# Binding a ThiamineS protein with a nanobody

A helical glutamate stands out on the target, the ThiamineS protein from Eubacteriales: an arginine, two tyrosines and a tryptophan of the starting nanobody all converge on it.

Target: MDKPDRIRVFIRYLGVVRLLSGRRGDILEFSQPVTVARVLQHLEELLPDPVFKEVDRQTLVLSPEPGAPGMALRIPDDQDKMVHNGNCLTVVTPVTGG

Starting binder: QVQLVESGGGLVQAGDSLTLSCAASGRSLSYYNMGWFRQHPGKEREFVASISASDGSTYYADSVKGRFTISRDDVKNMVYLQMNSLKPEDTAVYYCAAGWKLLSPLARGYYRYWGQGTQVTVSS

Structure prediction before any mutation:
């Protein structure tokens, strides 16, 4: 008998983290909807040290799906926001205006 | 990827002071909020104190506020809990914990790495 509430969360790497990780993204699976904090805990466990050391200098964007417009997260303020099936967390190197 | 080892626990009298130490290895503590939690017999671990990696802000449970002080030394990879005016109700196993600095320093569930604990016993 299958469990009905599996969710998939897409992770996208842009900028320096893409180079350091050697891949364009990951797909994470959870048995139920989770918070941004829980997704980040999974990333901390997953990332090797060189990538891990750079993530906190990146911008985190939460979007409804890969490639869609999203909102930049302010951590820890936004850590309790819920992440739903199909949502995407993008780790992106910030581009400054100046 | 962080190993934590507490020390400094022991048996003391009510009113005494005691300093707990936590030595970290693996990754630098500069990436982690650090916390102290305690576990009374038959109970779940409860928050005692934490100190943020990002700005050094400190947080305390109401039951220890004014008596306990948390501090950190990122160069030595050490965390301390100064416990003053100890009471019998402070008797517990004390745990040092580390959680990624992007996460809140207040919630037990955001601390990934834990020490083995050190016993503090306060007799009347």

All structures and binding effects here are computed predictions, not experimental findings. Numbering runs sequentially along each chain, without an antibody scheme.

That glutamate is target E44. The site also offers acidic E45, D49, D56 and D80, and hydrophobic A37, L40 and F52, reached by the binder's CDR1 and CDR3 loops. Every swap is in the binder, and each variant is compared with the parent, the best design so far, which stays unless replaced.

## Y110T and Y111S

When introduced into this binder, Y110T and Y111S are predicted to impair binding greatly. In CDR3, Y110 rests against target A37 and Q79 and hydrogen-bonds to D80, while binder Y111 has no steady partner. The variant cannot be placed reliably; threonine is probably too short to replace the ring.

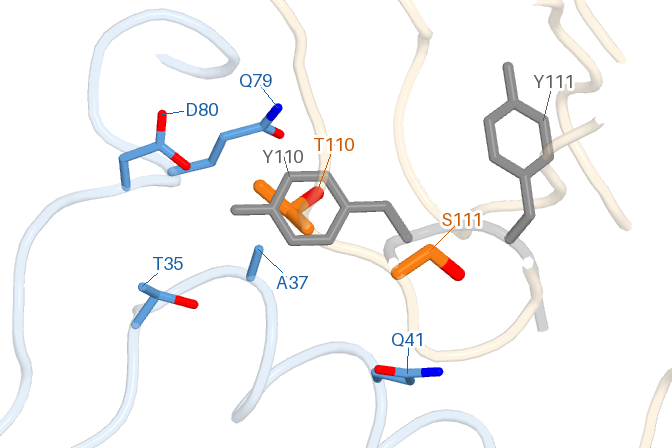
Y110T and Y111S near target A37, Q79 and D80, with old side chains gray, new ones orange and target residues blue. The close-ups each come from a single predicted structure, whose polar contacts are dashed; the discussion ignores those that don't recur across predictions.

## Y31I and R112A

If we introduce Y31I and R112A, we expect much looser binding. Y31 in CDR1 lies against target F52 and K53, and R112 in CDR3 forms a salt bridge with target E45. No dependable pose emerges. Alanine cannot keep that bridge, though either swap may contribute.

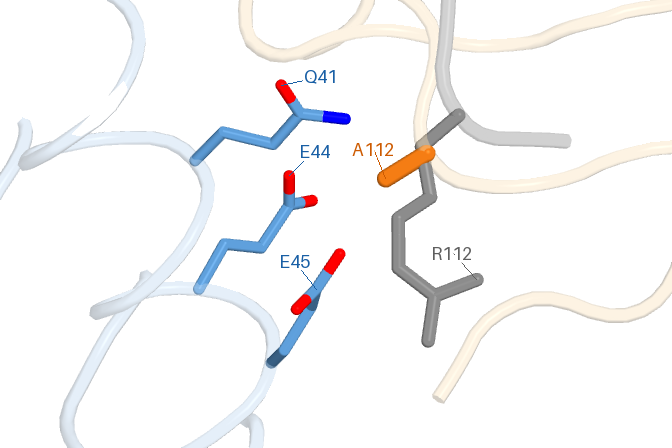
R112A beside target Q41, E44 and E45.

## D55G, G109E and R112Y

With D55G, G109E and R112Y, the modelled binder appears to bind far less tightly, in an uncertain position. D55 in CDR2 has no steady contact, while the backbone of binder G109 bonds to target Q41. Adding glutamate while removing arginine plausibly suits this acidic surface poorly.

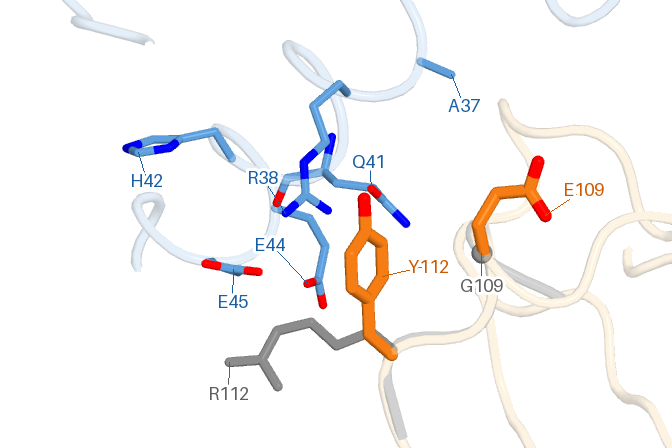
R112Y and G109E, laid onto the parent's pose, near target Q41 and E45.

## Y32A, L103F and S104H

According to the prediction, Y32A, L103F and S104H make the binder worse at holding the target. The parent's Y32 hydrogen-bonds to target E44, its L103 nestles against target A37, L40 and Q41, and its S104 backbone bonds to target Q79. Without a reliable pose, the lost hydroxyl and bulkier CDR3 are both suspects.

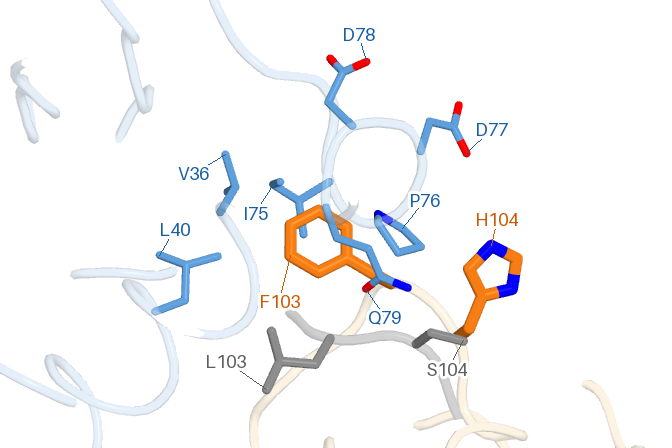
L103F and S104H, laid onto the parent's pose, near target L40, P76 and Q79.

## W100S and S104D

What W100S and S104D produce is much weaker predicted binding. Binder W100 covers target L40, E44, F52 and V55. Serine offers far less surface and aspartate adds negative charge, but the variant's placement is unresolved and the effects cannot be separated.

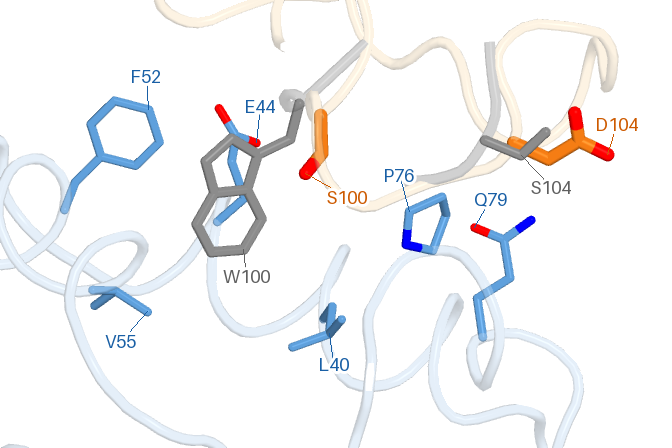
W100S and S104D, laid onto the parent's pose, near target F52 and Q79.

## Y31L and G99I

For Y31L and G99I, the computed call is better. Leucine keeps tyrosine's contacts with target F52 and K53, while position 99 still has no steady partner. CDR3 contacts shift: binder L102 gains target I75, binder Y110 bonds to target T35, and the G109 backbone trades target Q41 for R38, although some packing on target L40 and D56 goes. Isoleucine may restrict the loop's shape. This variant becomes the parent.

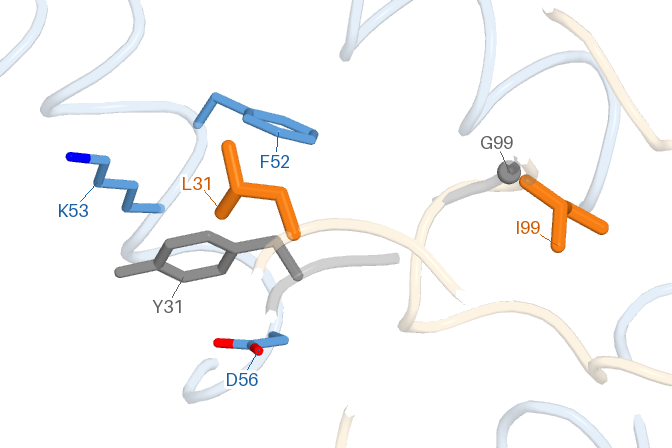
Y31L and G99I with target F52, K53 and D56.

## R27N, L31Y and R112Y

Introduced together, R27N, L31Y and R112Y severely impair predicted binding. R27 in CDR1 bridges target E44 and D49, and binder R112 pairs with target E45. No trustworthy pose remains, perhaps because neutral replacements forfeit these charge pairs.

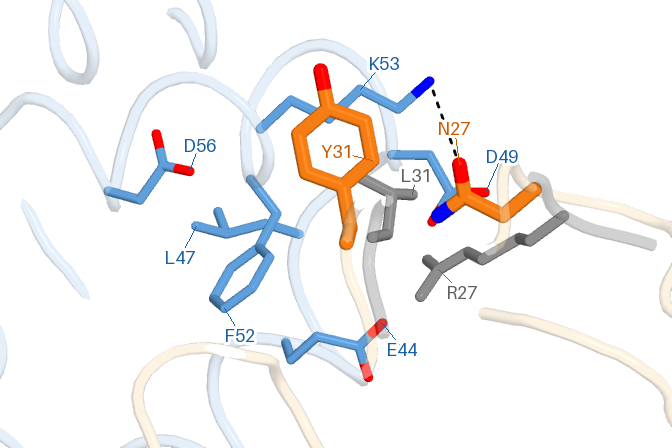
R27N and L31Y near target E44, D49 and F52.

## W100Y, L102Y and L103R

If we introduce W100Y, L102Y and L103R, the model shows looser binding in a different pose. Position 100 leaves target L40, F52 and V55 for I75 and P76, and binder Y102 takes over target L40 and F52. Binder R103 bridges target E44 and D56, away from leucine's seat at target A37. New salt bridges need not repay a rearranged interface.

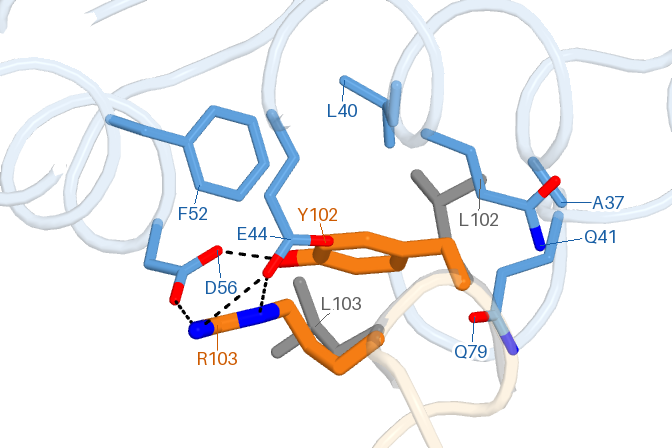
L102Y and L103R near target L40, E44 and D56, with the parent laid onto the new pose.

## Y110F and R112T

With Y110F and R112T, the binder is predicted to bind less tightly. Its placement is uncertain, but phenylalanine lacks the hydroxyl that likely links Y110 to target T35 and D80, and threonine cannot form a salt bridge with target E45.

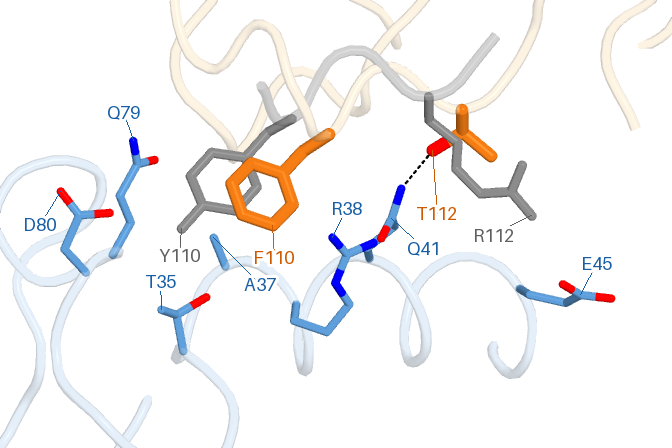
Y110F and R112T near target T35, E45 and D80.

## Y32R, L102A and S104N

According to the prediction, Y32R, L102A and S104N worsen the binder's hold. R32 replaces a hydrogen bond to target E44 with bridges to E44 and D49, but binder R27 loses its own E44 bridge, suggesting competition. Binder A102 only grazes target D56 and I75, where leucine packs, while position 104 keeps its backbone bond.

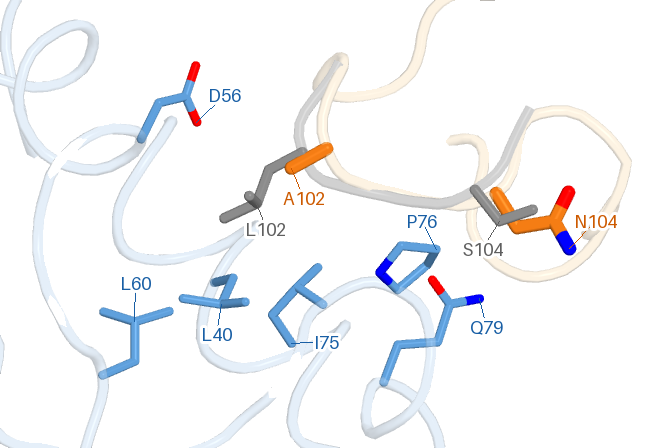
L102A and S104N near target D56, I75 and Q79.

## S104N and G109Q

What S104N and G109Q produce is much tighter modelled binding. Like serine, N104 touches target P76 and bonds through its backbone to Q79. Binder Q109 skims target D80 and lacks glycine's backbone bond to R38. Binder K101 regains packing on target D56, while binder L102 leaves target I75. These contacts do not explain so large a gain. Both swaps carry forward.

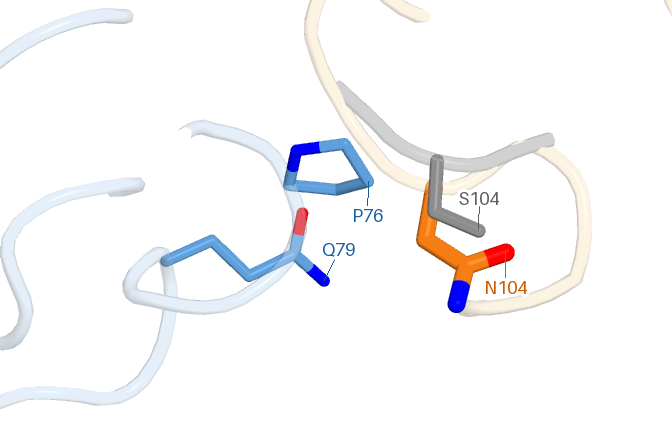
S104N beside target P76 and Q79.

## Y110F and Y113K

For Y110F and Y113K, the predicted call is far worse. F110 loses the hydrogen bonds to target T35 and D80. Binder K113 exchanges tyrosine's bond to target E44 for bridges to E44 and E45, but binder R112 loses E45 and sits near target R38, where like charges may repel.

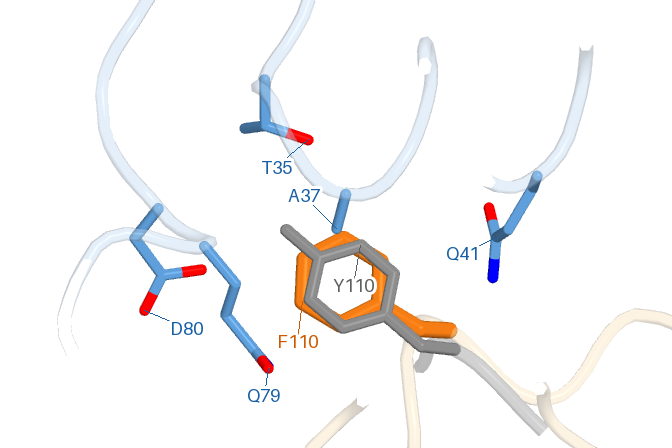
Y110F beside target T35, A37 and D80.

## Y32N, L102V and N104T

When introduced into the parent, Y32N, L102V and N104T sharply impair computed binding, leaving no convincing pose. Shorter side chains may fail to reach target E44 from position 32 and target D56 from 102, while branched threonine could disturb the backbone bond to target Q79.

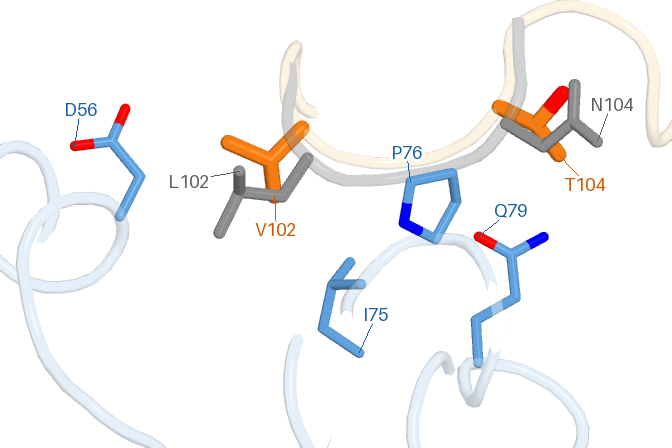
L102V and N104T near target D56, P76 and Q79.

## S54T, W100S and R112Q

If we introduce S54T, W100S and R112Q, we expect tighter binding. S100 merely brushes target F52, but binder L102 now covers target L40 and F52, apparently filling in for tryptophan. Binder Q112 trades salt bridges for a hydrogen bond to target E45 and packing on Q41. Position 54 has no steady contact either way. All three swaps carry forward, so losing tryptophan is tolerated in this context.

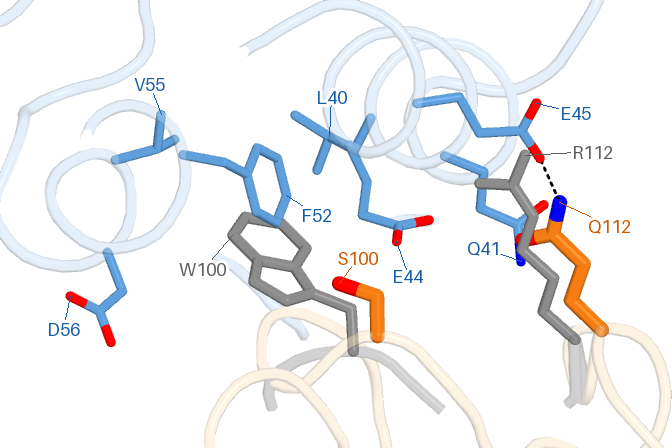
R112Q and W100S near target Q41, E45 and F52.

## L31Y, I99M and R108P

With L31Y, I99M and R108P, the modelled binder appears to bind much less tightly. Tyrosine hardly meets target D49 and K53, where leucine sits snugly, and binder R27 and Y32 lose hydrogen bonds to target E44. Positions 99 and 108 lack steady contacts throughout, so any effect there is probably through loop shape.

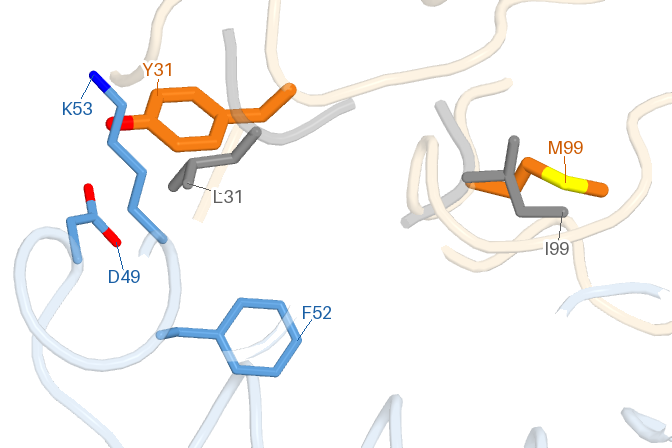
L31Y and I99M with target D49, F52 and K53.

## L103N, N104G and Y110W

According to the prediction, L103N, N104G and Y110W make the binder far worse at holding the target. The parent's L103 and Y110 both press against target A37, Q41 and Q79. The pose is uncertain, but polar asparagine, flexible glycine and a larger ring could each unsettle this cluster.

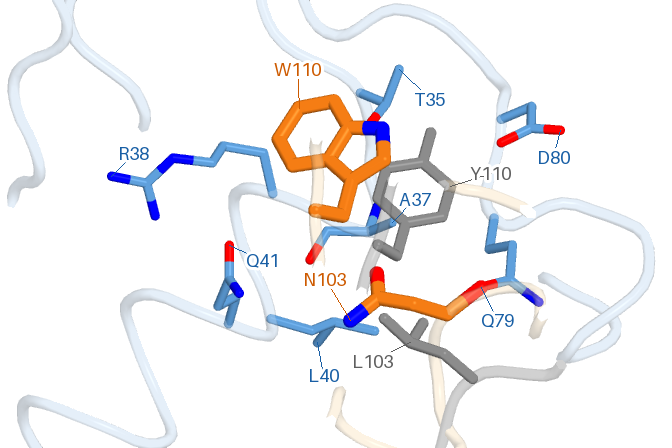
Y110W and L103N near target A37, Q41 and Q79.

## S100G, L102P and L103Y

What S100G, L102P and L103Y produce is far weaker computed binding, with no settled placement. S100 offers little contact, but the leucines cover target A37, L40 and F52. Glycine and proline may distort CDR3, and tyrosine may crowd it.

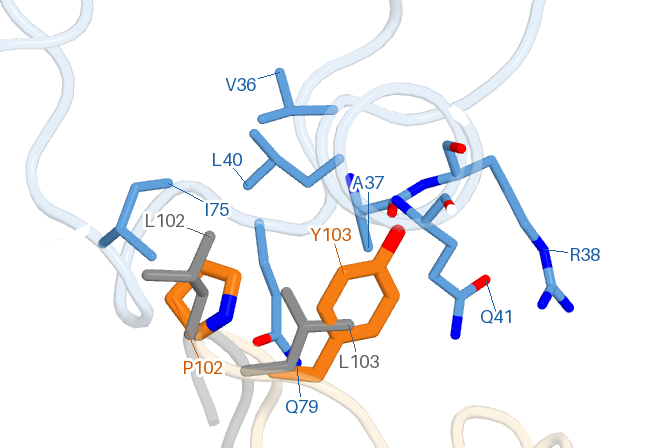
L103Y and L102P, laid onto the parent's pose, near target A37, L40 and Q41.

## L102S and L103M

For L102S and L103M, the model's call is far worse, and no reliable pose results. Small, polar serine probably cannot cover target L40 and F52, although methionine may also fit poorly beside target A37.

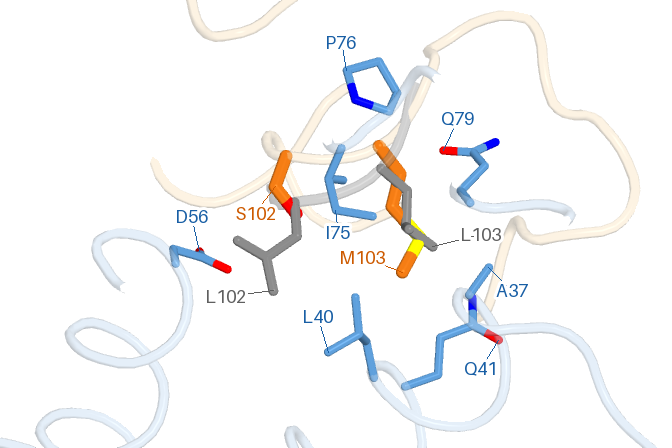
L103M and L102S near target A37, L40 and D56.

## R27N, S30E and K101N

Introduced together, R27N, S30E and K101N are predicted to impair binding greatly. E30 gains a salt bridge to target K53, which serine only grazes. However, binder N27 keeps just a hydrogen bond to target D49, and binder N101 scarcely reaches target D56. The new bridge seemingly cannot repay those lost to target E44, D49 and D56.

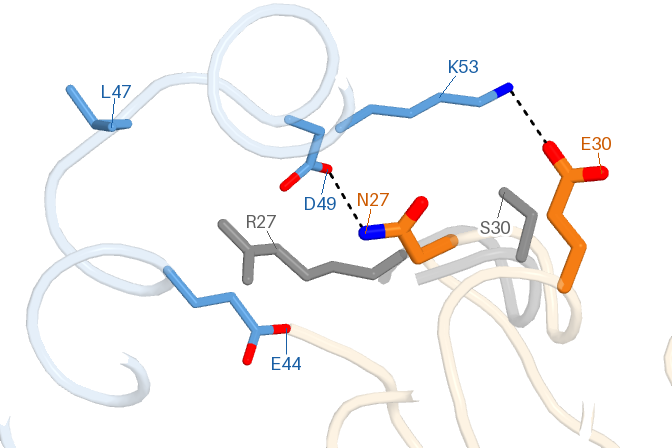
R27N and S30E near target E44, D49 and K53.

## What this target wants

The best design carries Y31L, S54T, G99I, W100S, S104N, G109Q and R112Q, and is predicted to bind far better than the start, with a confidently modelled interface.

Final binder: QVQLVESGGGLVQAGDSLTLSCAASGRSLSLYNMGWFRQHPGKEREFVASISATDGSTYYADSVKGRFTISRDDVKNMVYLQMNSLKPEDTAVYYCAAISKLLNPLARQYYQYWGQGTQVTVSS

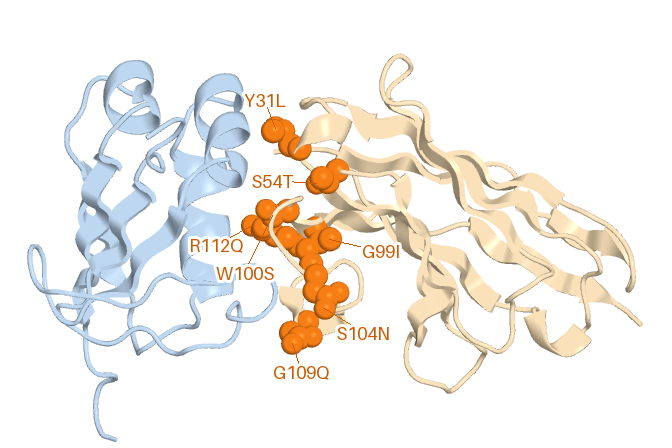
The final complex, with the target pale blue, the binder pale orange and changed side chains as orange spheres.

The predictions favor positive charge in particular places: binder R27 against target E44 and D49, and binder K101 against target D56. Binder Y32 and Y113 supply hydrogen bonds to target E44, and neutral glutamine at 112 can serve target E45.

They also favor leucines at binder 31, against target D49 and K53, and at 102 and 103, across target A37, L40 and F52. Binder Y110 provides a ring for packing and a hydroxyl near target T35 and D80, while the backbone of binder N104 holds target Q79.

They disfavor stripping that hydroxyl, replacing the CDR3 leucines, neutralizing binder R27 and K101, or crowding more positive charge around target E44. Because every variant combines swaps, these preferences remain inferences about residues working together.